The target surface here poses a mixed chemical problem. Part of it is nonpolar strand with backbone free to pair. Beside that lies a helical face where acidic, basic and greasy side chains sit close together. A binder has to satisfy the backbone, cover the nonpolar patches and match the charges, all with a few loops.

The target is a G domain-containing protein from a Bacillota bacterium, and the binder is a nanobody. Everything said here about structure or binding comes from computed predictions, not from laboratory measurement, so whether any design truly binds is unknown.

Both chains are numbered sequentially from their first residue, so binder positions may differ from standard antibody numbering.

Target sequence: MDEIIAVVGNCAAGKTTLVKNLNDLGYNARNVPQEHSEVRRLWKYKRPTVLVMLTCTFETACKRRPSFAWSEKQLQIQQQRLKFAREECDLLIITDPLSIDEVTQTVVDFLEKRSRANEQTNHS

Starting binder sequence: QVQLVESGGGLVQPGGRLRLSCAASGFTFSGYLMQWYRQSPGTERELVAAITYGGRRKDYGDSVKGRFTISRDNAKTTVYLEMNSLKPEDTATYYCSAFFLSRDYWGRGTQVTVSS

Folding the sequences together gives this model.
Amino acid sequence: MDEIIAVVGNCAAGKTTLVKNLNDLGYNARNVPQEHSEVRRLWKYKRPTVLVMLTCTFETACKRRPSFAWSEKQLQIQQQRLKFAREECDLLIITDPLSIDEVTQTVVDFLEKRSRANEQTNHS
Amino acid sequence: QVQLVESGGGLVQPGGRLRLSCAASGFTFSGYLMQWYRQSPGTERELVAAITYGGRRKDYGDSVKGRFTISRDNAKTTVYLEMNSLKPEDTATYYCSAFFLSRDYWGRGTQVTVSS
């Protein structure tokens, strides 16, 4: 498990919990606060082998964190800061209809699928 | 509903080239891993190429490295396999596959025949 997993996404998309779950399983994952940064590709500073992007709608963000004063305009600004991550990520997950366990399993299954592909293509 | 449709197969001479296309539909904003597999009669299905959603990672089977190139156009939801320097052993049915939300989806395949 030599993967270095960078996780990006808008607020309330599930990044913090996903990173915790992945690290509890023995992966090397970290939350990169790309949604708060004017650096186009902030995640690259960690030299990740995998870039995962999570996203959710404004409506879902409000439902997940109802005591926070959400601004749709602020979430749109976060999406602009995430433009390059969306274009360049290895895995994009829309988390609105998914539980955190389902999001975690989706990432795990993706990493396993890539690992098997590498063994078939690079292993002699 | 996810649907994959391959095209571009055919009969070519050794040393020739073909471009396969896979039109994908039924995805919404989620990223997906795209792969090409092939299988000829009497052999096991083998991975030919794979490409991640953003296209930054590409993997190839040893037998096709340097000859085949995978690419994707996410605006058109289409994946390509550029096949050059074709050999008779490349003769197979080529299948497009998507890995999406922990599930594999398959096209019906397109036949590539390389005949001397």

In the starting model, binder G31 (CDR1) and binder Y53 and G54 (CDR2) made backbone-to-backbone hydrogen bonds with target L92, D90 and C89. Binder T52 hydrogen-bonded to target D90. In CDR3, binder F99 packed against target D109 and K113, S102 hydrogen-bonded to target D109, and D104 formed a salt bridge with target K113. This design was the first baseline.

## Candidate 1: R57H and F99N

This candidate combined R57H in CDR2 with F99N in CDR3, and it was predicted to bind far more weakly than the baseline, which stayed in place. R57 had hydrogen-bonded to target N118 while sitting near the like charge of target R114. F99 had packed on target D109 and K113. The model could not place the new binder reliably, so it gave no replacement contacts to read. Asparagine's lack of an aromatic surface may have contributed, but the two mutations were not separated.

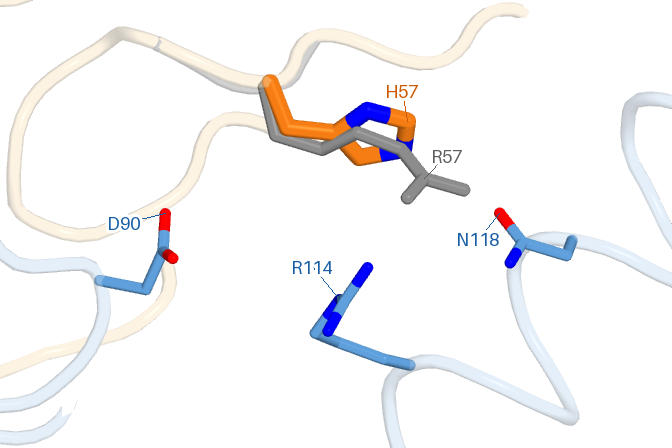
R57H laid onto the earlier design's pose, with the old side chain gray, the new one orange, and target residues D90, R114 and N118 blue. Throughout, dashed lines are the polar contacts of just the one model drawn; the description keeps to bonds found in a majority of the models.

## Candidate 2: F29Y and L33Y

Two CDR1 mutations, F29Y and L33Y, came together here, and the predicted effect was positive: the pair became the new baseline. F29 had made only marginal contact with target L92 and I94, whereas Y29 packed against target P97. L33 had rested on target K113 alone, and Y33 covered target F110, K113 and R114. Tyrosine, both aromatic and polar, plausibly suits that mix of ring and basic side chains. How the gain divided between the two positions is unknown.

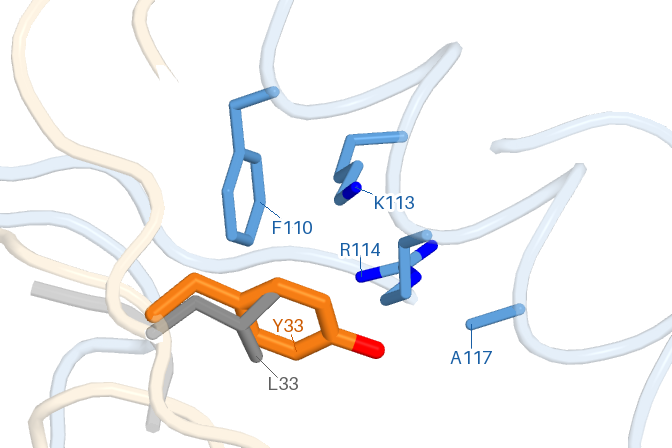
L33Y beside target residues F110, K113, R114 and A117.

## Candidate 3: G31Y and Y53I

G31Y in CDR1 was joined by Y53I in CDR2, with a large predicted loss in affinity, and the baseline was kept. G31 had paired through its backbone with target L92. Y53 had done the same with target D90 while its side chain packed on target C89 and L92. No dependable pose emerged for the variant. A bulky side chain in place of glycine may have disturbed the close backbone pairing, though Y53I could equally have been responsible.

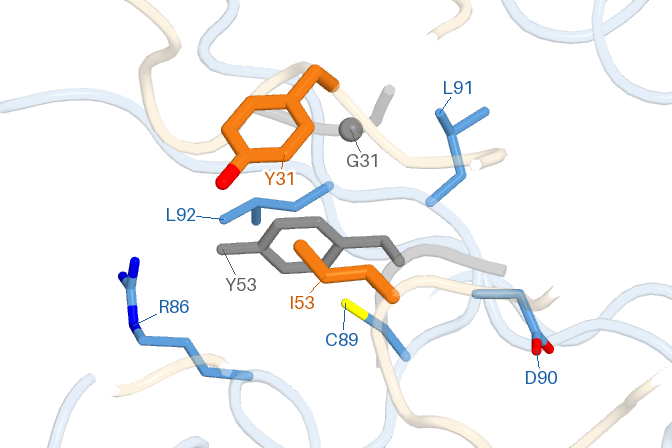
Y53I and G31Y near target residues R86, C89, D90, L91 and L92.

## Candidate 4: Y29T and T52N

Here Y29T in CDR1 accompanied T52N in CDR2. The candidate ranked far lower in the predictions and was not carried forward. In the baseline, Y29 packed on target P97, and T52 both hydrogen-bonded to and packed against target D90. The model gave no trustworthy arrangement for the new pair. Threonine at 29 lacks the aromatic surface that had met the proline, which may have mattered. Asparagine at 52 is still polar, so its share of the loss is harder to judge.

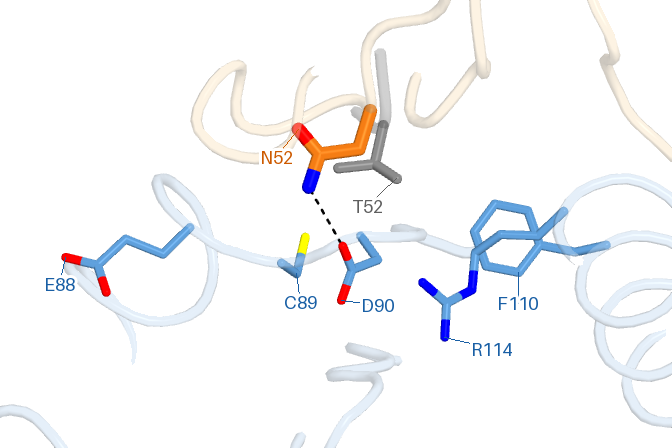
T52N near target residues E88, C89, D90, F110 and R114.

## Candidate 5: F99R

F99R, a single mutation in CDR3, was expected to reduce affinity severely, so the baseline stood. With the tyrosines in place, F99 packed on target D109, F110 and K113. Arginine could in principle attract target D109, but it also brings a positive charge toward target K113 and gives up the aromatic ring. The variant's placement was too uncertain to show which contacts formed. Loss of the nonpolar ring is the likelier inference.

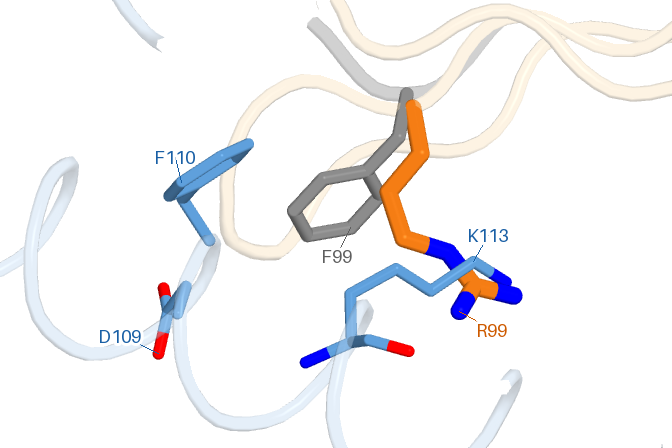
F99R laid onto the earlier design's pose, with target residues D109, F110 and K113.

## Candidate 6: S102F

The CDR3 mutation S102F carried a large predicted loss, and the baseline did not change. S102 had been a small polar contact, hydrogen-bonding to target D109 and packing against it. Phenylalanine is much larger, and its side chain cannot form that kind of hydrogen bond. This probably made it a poor partner for an acidic residue, although the model offered no settled pose in which to check.

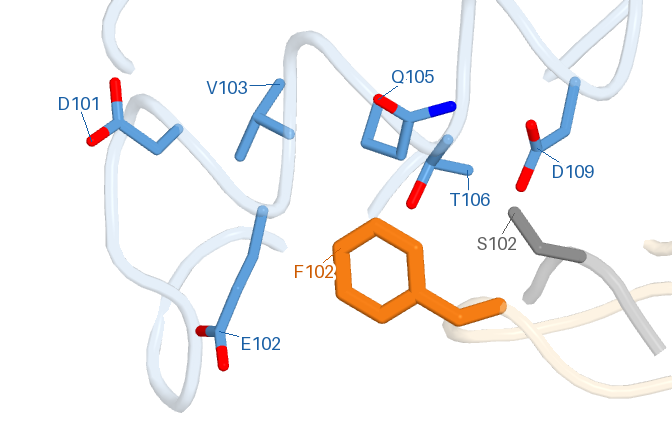
S102F near target residues D101, E102, V103, Q105, T106 and D109.

## Candidate 7: G31D and Q35R

This candidate joined G31D to Q35R, both in CDR1, and was predicted to bind much more weakly. The baseline remained. G31 supplied the backbone hydrogen bond to target L92, while Q35 only grazed target K113 and A117. The new interface could not be modelled with confidence. Both replacements are larger than the residues they displaced, so crowding is one possible cause, but the pair does not show which position mattered more.

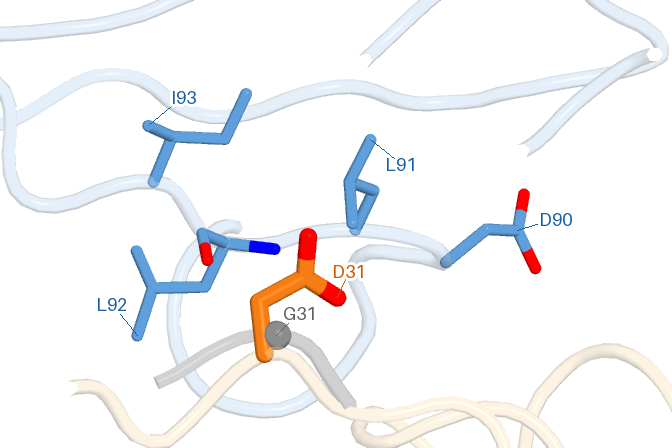
G31D laid onto the earlier design's pose, with target residues D90, L91, L92 and I93.

## Candidate 8: F99K

F99K again put a basic side chain at this CDR3 position, and the predicted effect was strongly negative. The baseline was retained. The phenylalanine it replaced had packed on target D109, F110 and K113. Lysine is flexible and charged, with no ring to cover target F110, and that may explain the loss. As no reliable pose came back, any attraction to target D109 remained unseen.

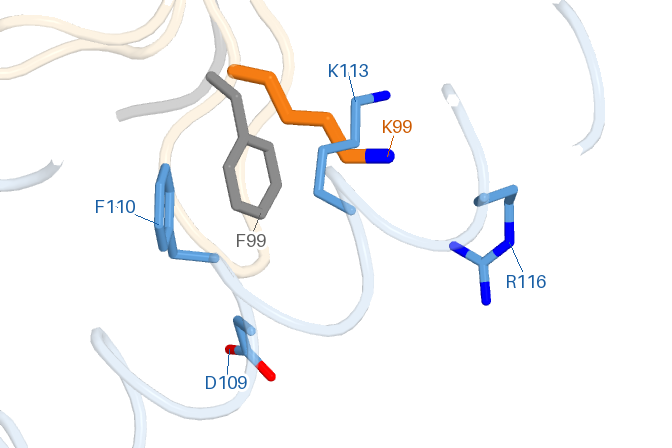
F99K laid onto the earlier design's pose, with target residues D109, F110, K113 and R116.

## Candidate 9: Q35Y

With Q35Y alone, in CDR1, the candidate ranked far below the baseline in predicted binding and was set aside. Q35 made only slight contact with target K113 and A117, so little direct interaction was at stake. Tyrosine is bulkier than glutamine, and there may not have been room for it. The contacts themselves do not settle the question, because the model did not commit to a position for the variant.

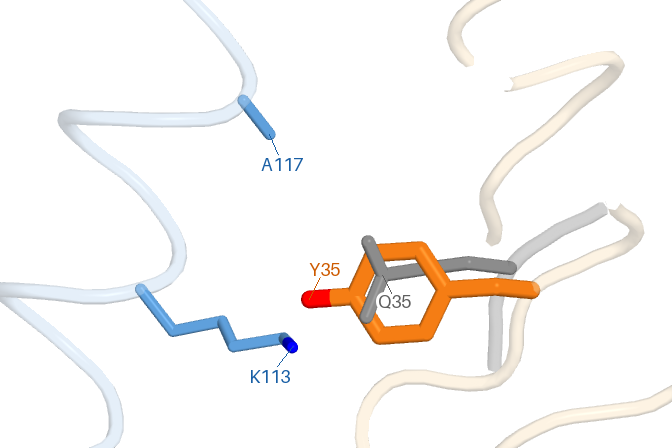
Q35Y beside target residues K113 and A117.

## Candidate 10: S30T and G31V

S30T and G31V changed neighboring CDR1 residues, and together they were predicted to weaken binding greatly. The baseline was unchanged. S30 had packed on target L92, the same residue that G31 held through a backbone hydrogen bond. S30T is a conservative change, while G31V puts a branched side chain where there had been none. That makes valine the more likely source of trouble, but only by inference, since no usable pose was produced.

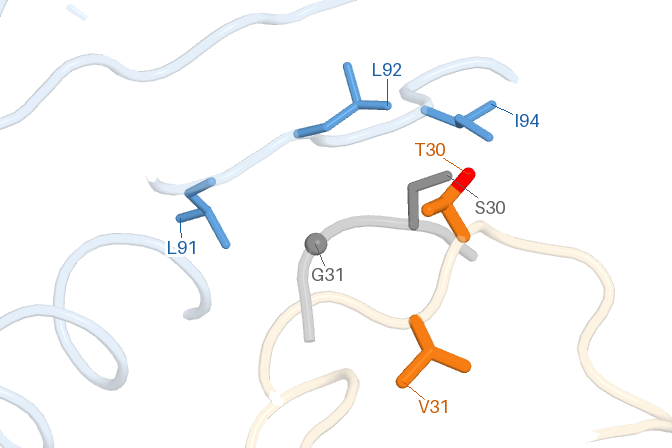
S30T and G31V near target residues L91, L92 and I94.

## Candidate 11: D104G

D104G, made alone in CDR3, brought a large predicted loss, leaving the baseline as it was. D104 had formed a salt bridge with target K113. Glycine has no side chain and so cannot supply the negative charge. Losing that pairing is a straightforward candidate explanation, although the model's uncertain placement prevented a direct comparison of contacts.

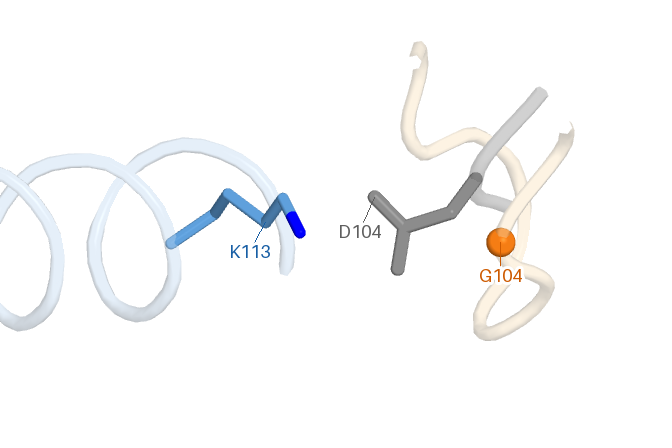
D104G beside target residue K113.

## Candidate 12: Y33S and S102V

Y33S in CDR1 was paired with S102V in CDR3, and this candidate was expected to have far lower affinity. It was not adopted. Y33 had packed over target F110, K113 and R114, while S102 had hydrogen-bonded to target D109. Serine offers much less surface than tyrosine, and valine's side chain cannot hydrogen-bond. Either deficit could have contributed, and with no firm pose the two cannot be told apart.

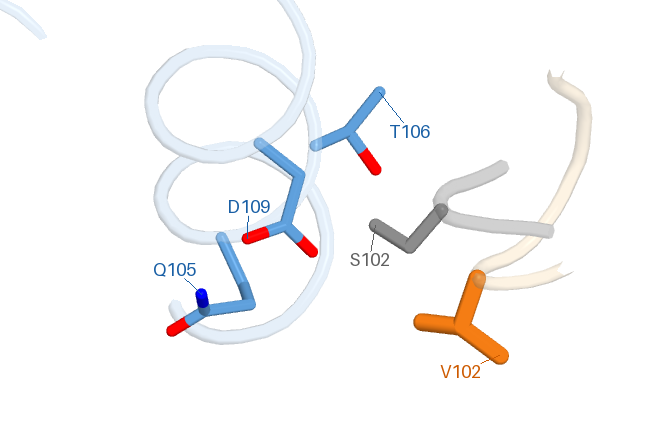
S102V laid onto the earlier design's pose, with target residues Q105, T106 and D109.

## Candidate 13: S30G

S30G, a single CDR1 mutation, was predicted to bind more tightly, and it became the new baseline. S30 had packed on target L92; G30 only skimmed target L92 and I94. The gain therefore came with less direct contact at this position, and the listed contacts do not explain it.

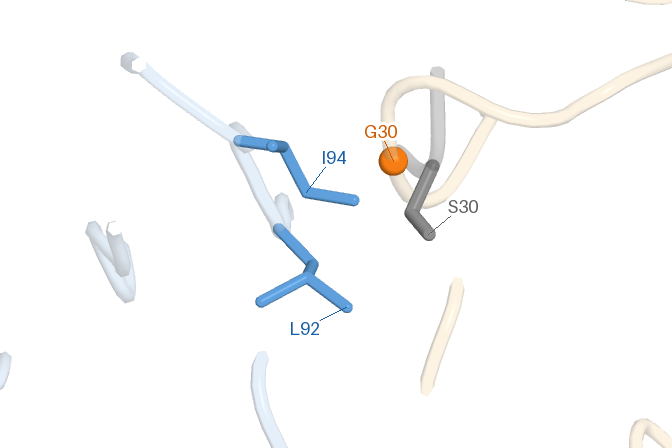
S30G near target residues L92 and I94.

## Candidate 14: S102E

S102E in CDR3 ranked lower than the baseline, a plain predicted loss rather than a collapse, and was not kept. This time the pose could be read. E102 hydrogen-bonded to target Q105 and packed on it, and its backbone hydrogen-bonded to target D109. However, its acidic side chain sat near the like charge of D109, a probable penalty. Elsewhere, binder Y29 gained packing on target L98, while binder R56 lost packing on target D90 and binder F99 lost packing on target F110.

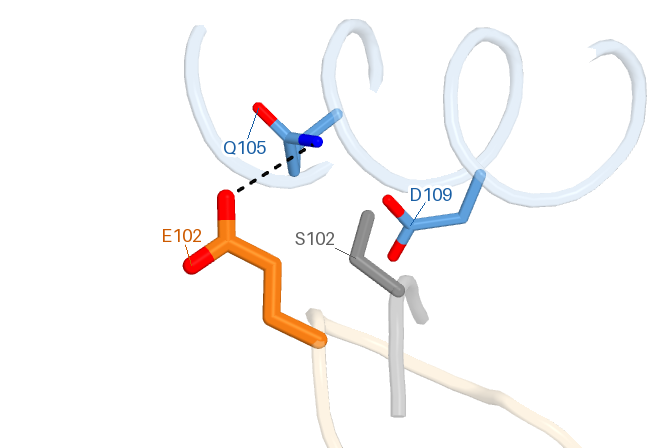
S102E with the old binder laid onto the new pose, near target residues Q105 and D109.

## Candidate 15: R57Y

The CDR2 mutation R57Y also gave a plain predicted loss, and the baseline held. R57 had sat close to the like charge of target R114. Y57 removed that clash, packed on target R114 and hydrogen-bonded to target N118. Binder T52 also gained packing on target F110, and binder D59 a hydrogen bond to target T121. On contacts alone this looks like an improvement, so they do not account for the weaker prediction.

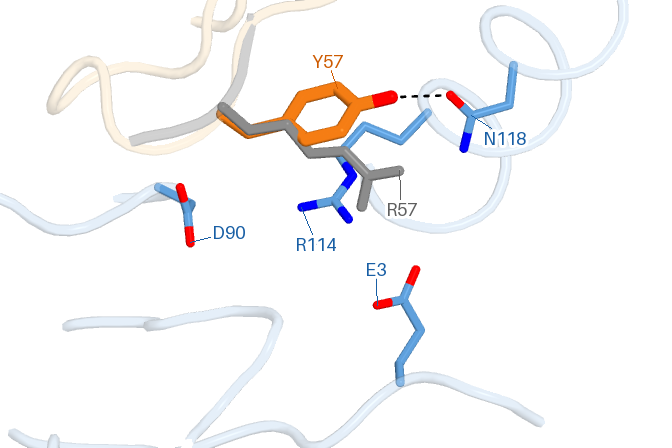
R57Y near target residues E3, D90, R114 and N118.

## Candidate 16: G54K

G54K, alone in CDR2, was predicted to reduce affinity sharply, and the baseline was kept. G54 had paired backbone to backbone with target C89. Lysine adds a long, charged side chain at a position that had none, which may have hindered that close approach. The variant had no dependable pose to confirm it.

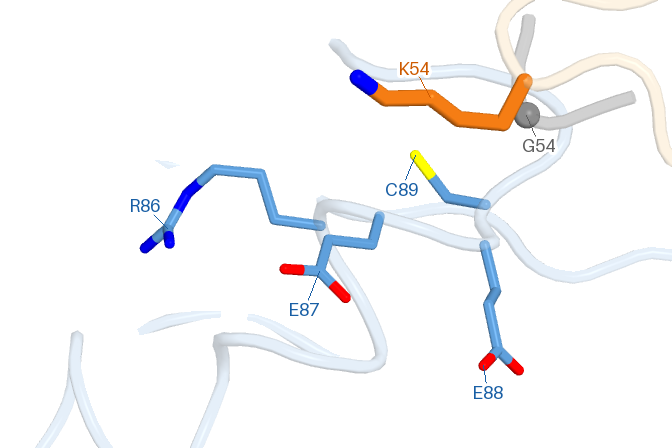
G54K near target residues R86, E87, E88 and C89.

## Candidate 17: F99I and S102D

Two CDR3 mutations, F99I and S102D, were combined, and the predicted loss was large. The baseline stayed. F99 had packed on target D109, F110 and K113, and S102 had hydrogen-bonded to target D109. Isoleucine is nonpolar but not aromatic, while aspartate places a negative charge near target D109. That repulsion may have contributed, but the model's placement was unreliable and the mutations were not tested apart.

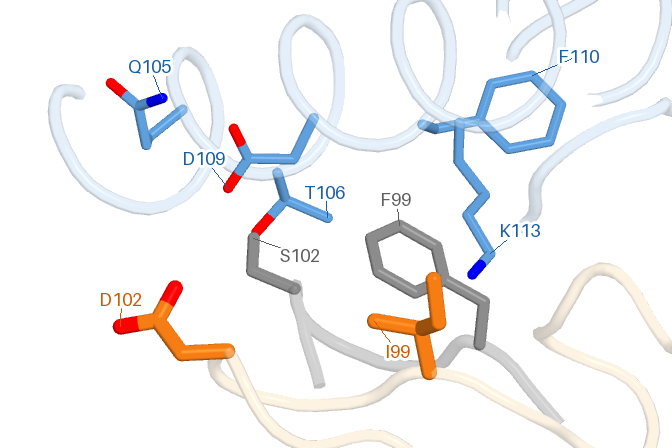
S102D and F99I laid onto the earlier design's pose, with target residues Q105, T106, D109, F110 and K113.

## Candidate 18: G30Y and G54N

G30Y in CDR1 came with G54N in CDR2, and the candidate was predicted to bind far more weakly, so it was not carried forward. G30 had barely met target L92 and I94; G54 had held target C89 through its backbone. Both mutations replaced glycine with a larger residue, and crowding could have arisen at either site. Without a confident model, the blame cannot be divided.

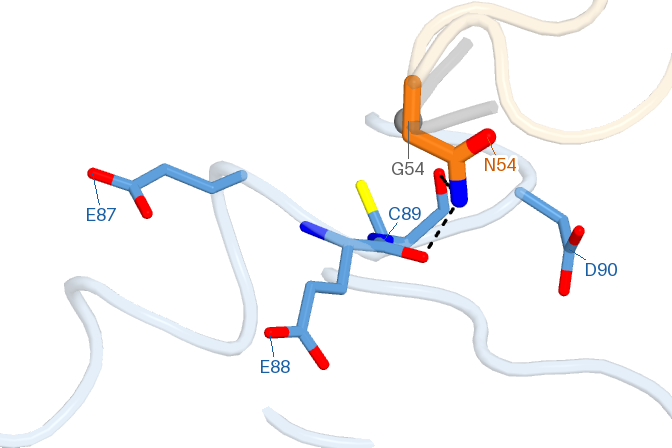
G54N near target residues E87, E88, C89 and D90.

## Candidate 19: G54I

G54I, a lone CDR2 mutation, had a strongly negative predicted effect, and the baseline was retained. The glycine's contribution had been its backbone hydrogen bond to target C89. Isoleucine is branched and nonpolar, and its bulk may have interfered with that pairing, though no reliable pose was available to show how.

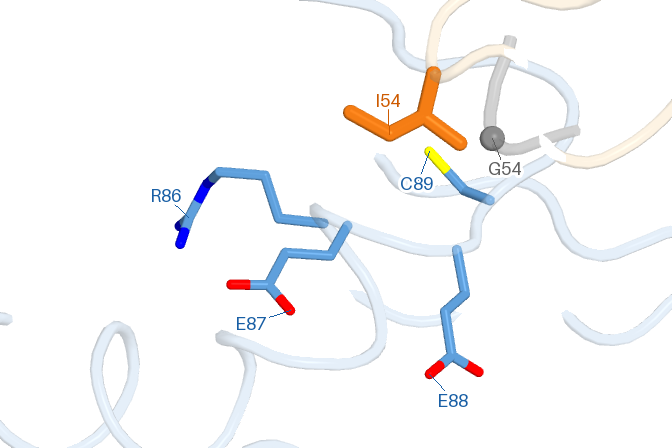
G54I near target residues R86, E87, E88 and C89.

## What this target wants from a binder

The best design overall carried F29Y, L33Y and S30G, and was predicted to bind far more tightly than the starting binder.

Final binder sequence: QVQLVESGGGLVQPGGRLRLSCAASGFTYGGYYMQWYRQSPGTERELVAAITYGGRRKDYGDSVKGRFTISRDNAKTTVYLEMNSLKPEDTATYYCSAFFLSRDYWGRGTQVTVSS

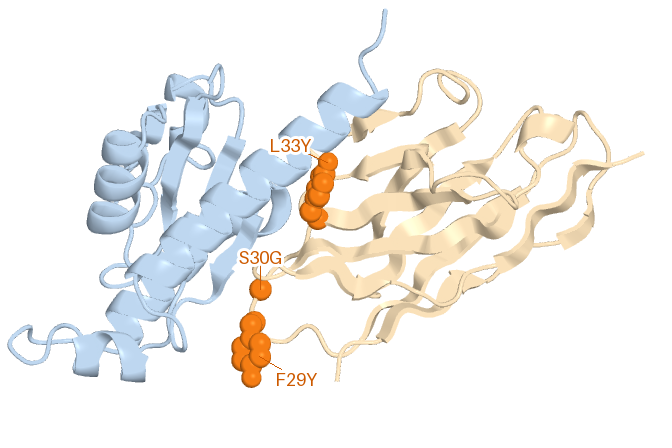
The whole final complex, with the target pale blue, the binder pale orange, and side chains that differ from the start shown as orange spheres.

The predictions favored keeping the backbone pairing with target C89, D90 and L92. Glycine at binder 54 had the firmest support, since lysine and isoleucine each failed there alone. Glycine at 31 was also favored, but every change there came with another. Glycine at 30 was preferred to serine for reasons the contacts do not reveal.

Over the helical face, the predictions favored an aromatic, nonpolar side chain at binder 99, where arginine and lysine each did badly alone; other aromatics were not tried. Tyrosines at 29 and 33 were favored as a pair, covering target P97 and the F110, K113 and R114 cluster. An acid at binder 104 appeared important for meeting target K113, and a small polar serine at 102 suited target D109 better than phenylalanine or glutamate.

Binder 35 did not welcome tyrosine, so added bulk there looks risky. At binder 57, arginine outranked tyrosine despite its awkward charge, a warning against judging by contacts alone. Binder T52 and Y53 were changed only alongside other residues, so their contacts with target D90 and its neighbors are best preserved, with their individual importance left open. Binder R56, which formed a salt bridge with target D90 in the final model, was never varied, and its value remains an inference.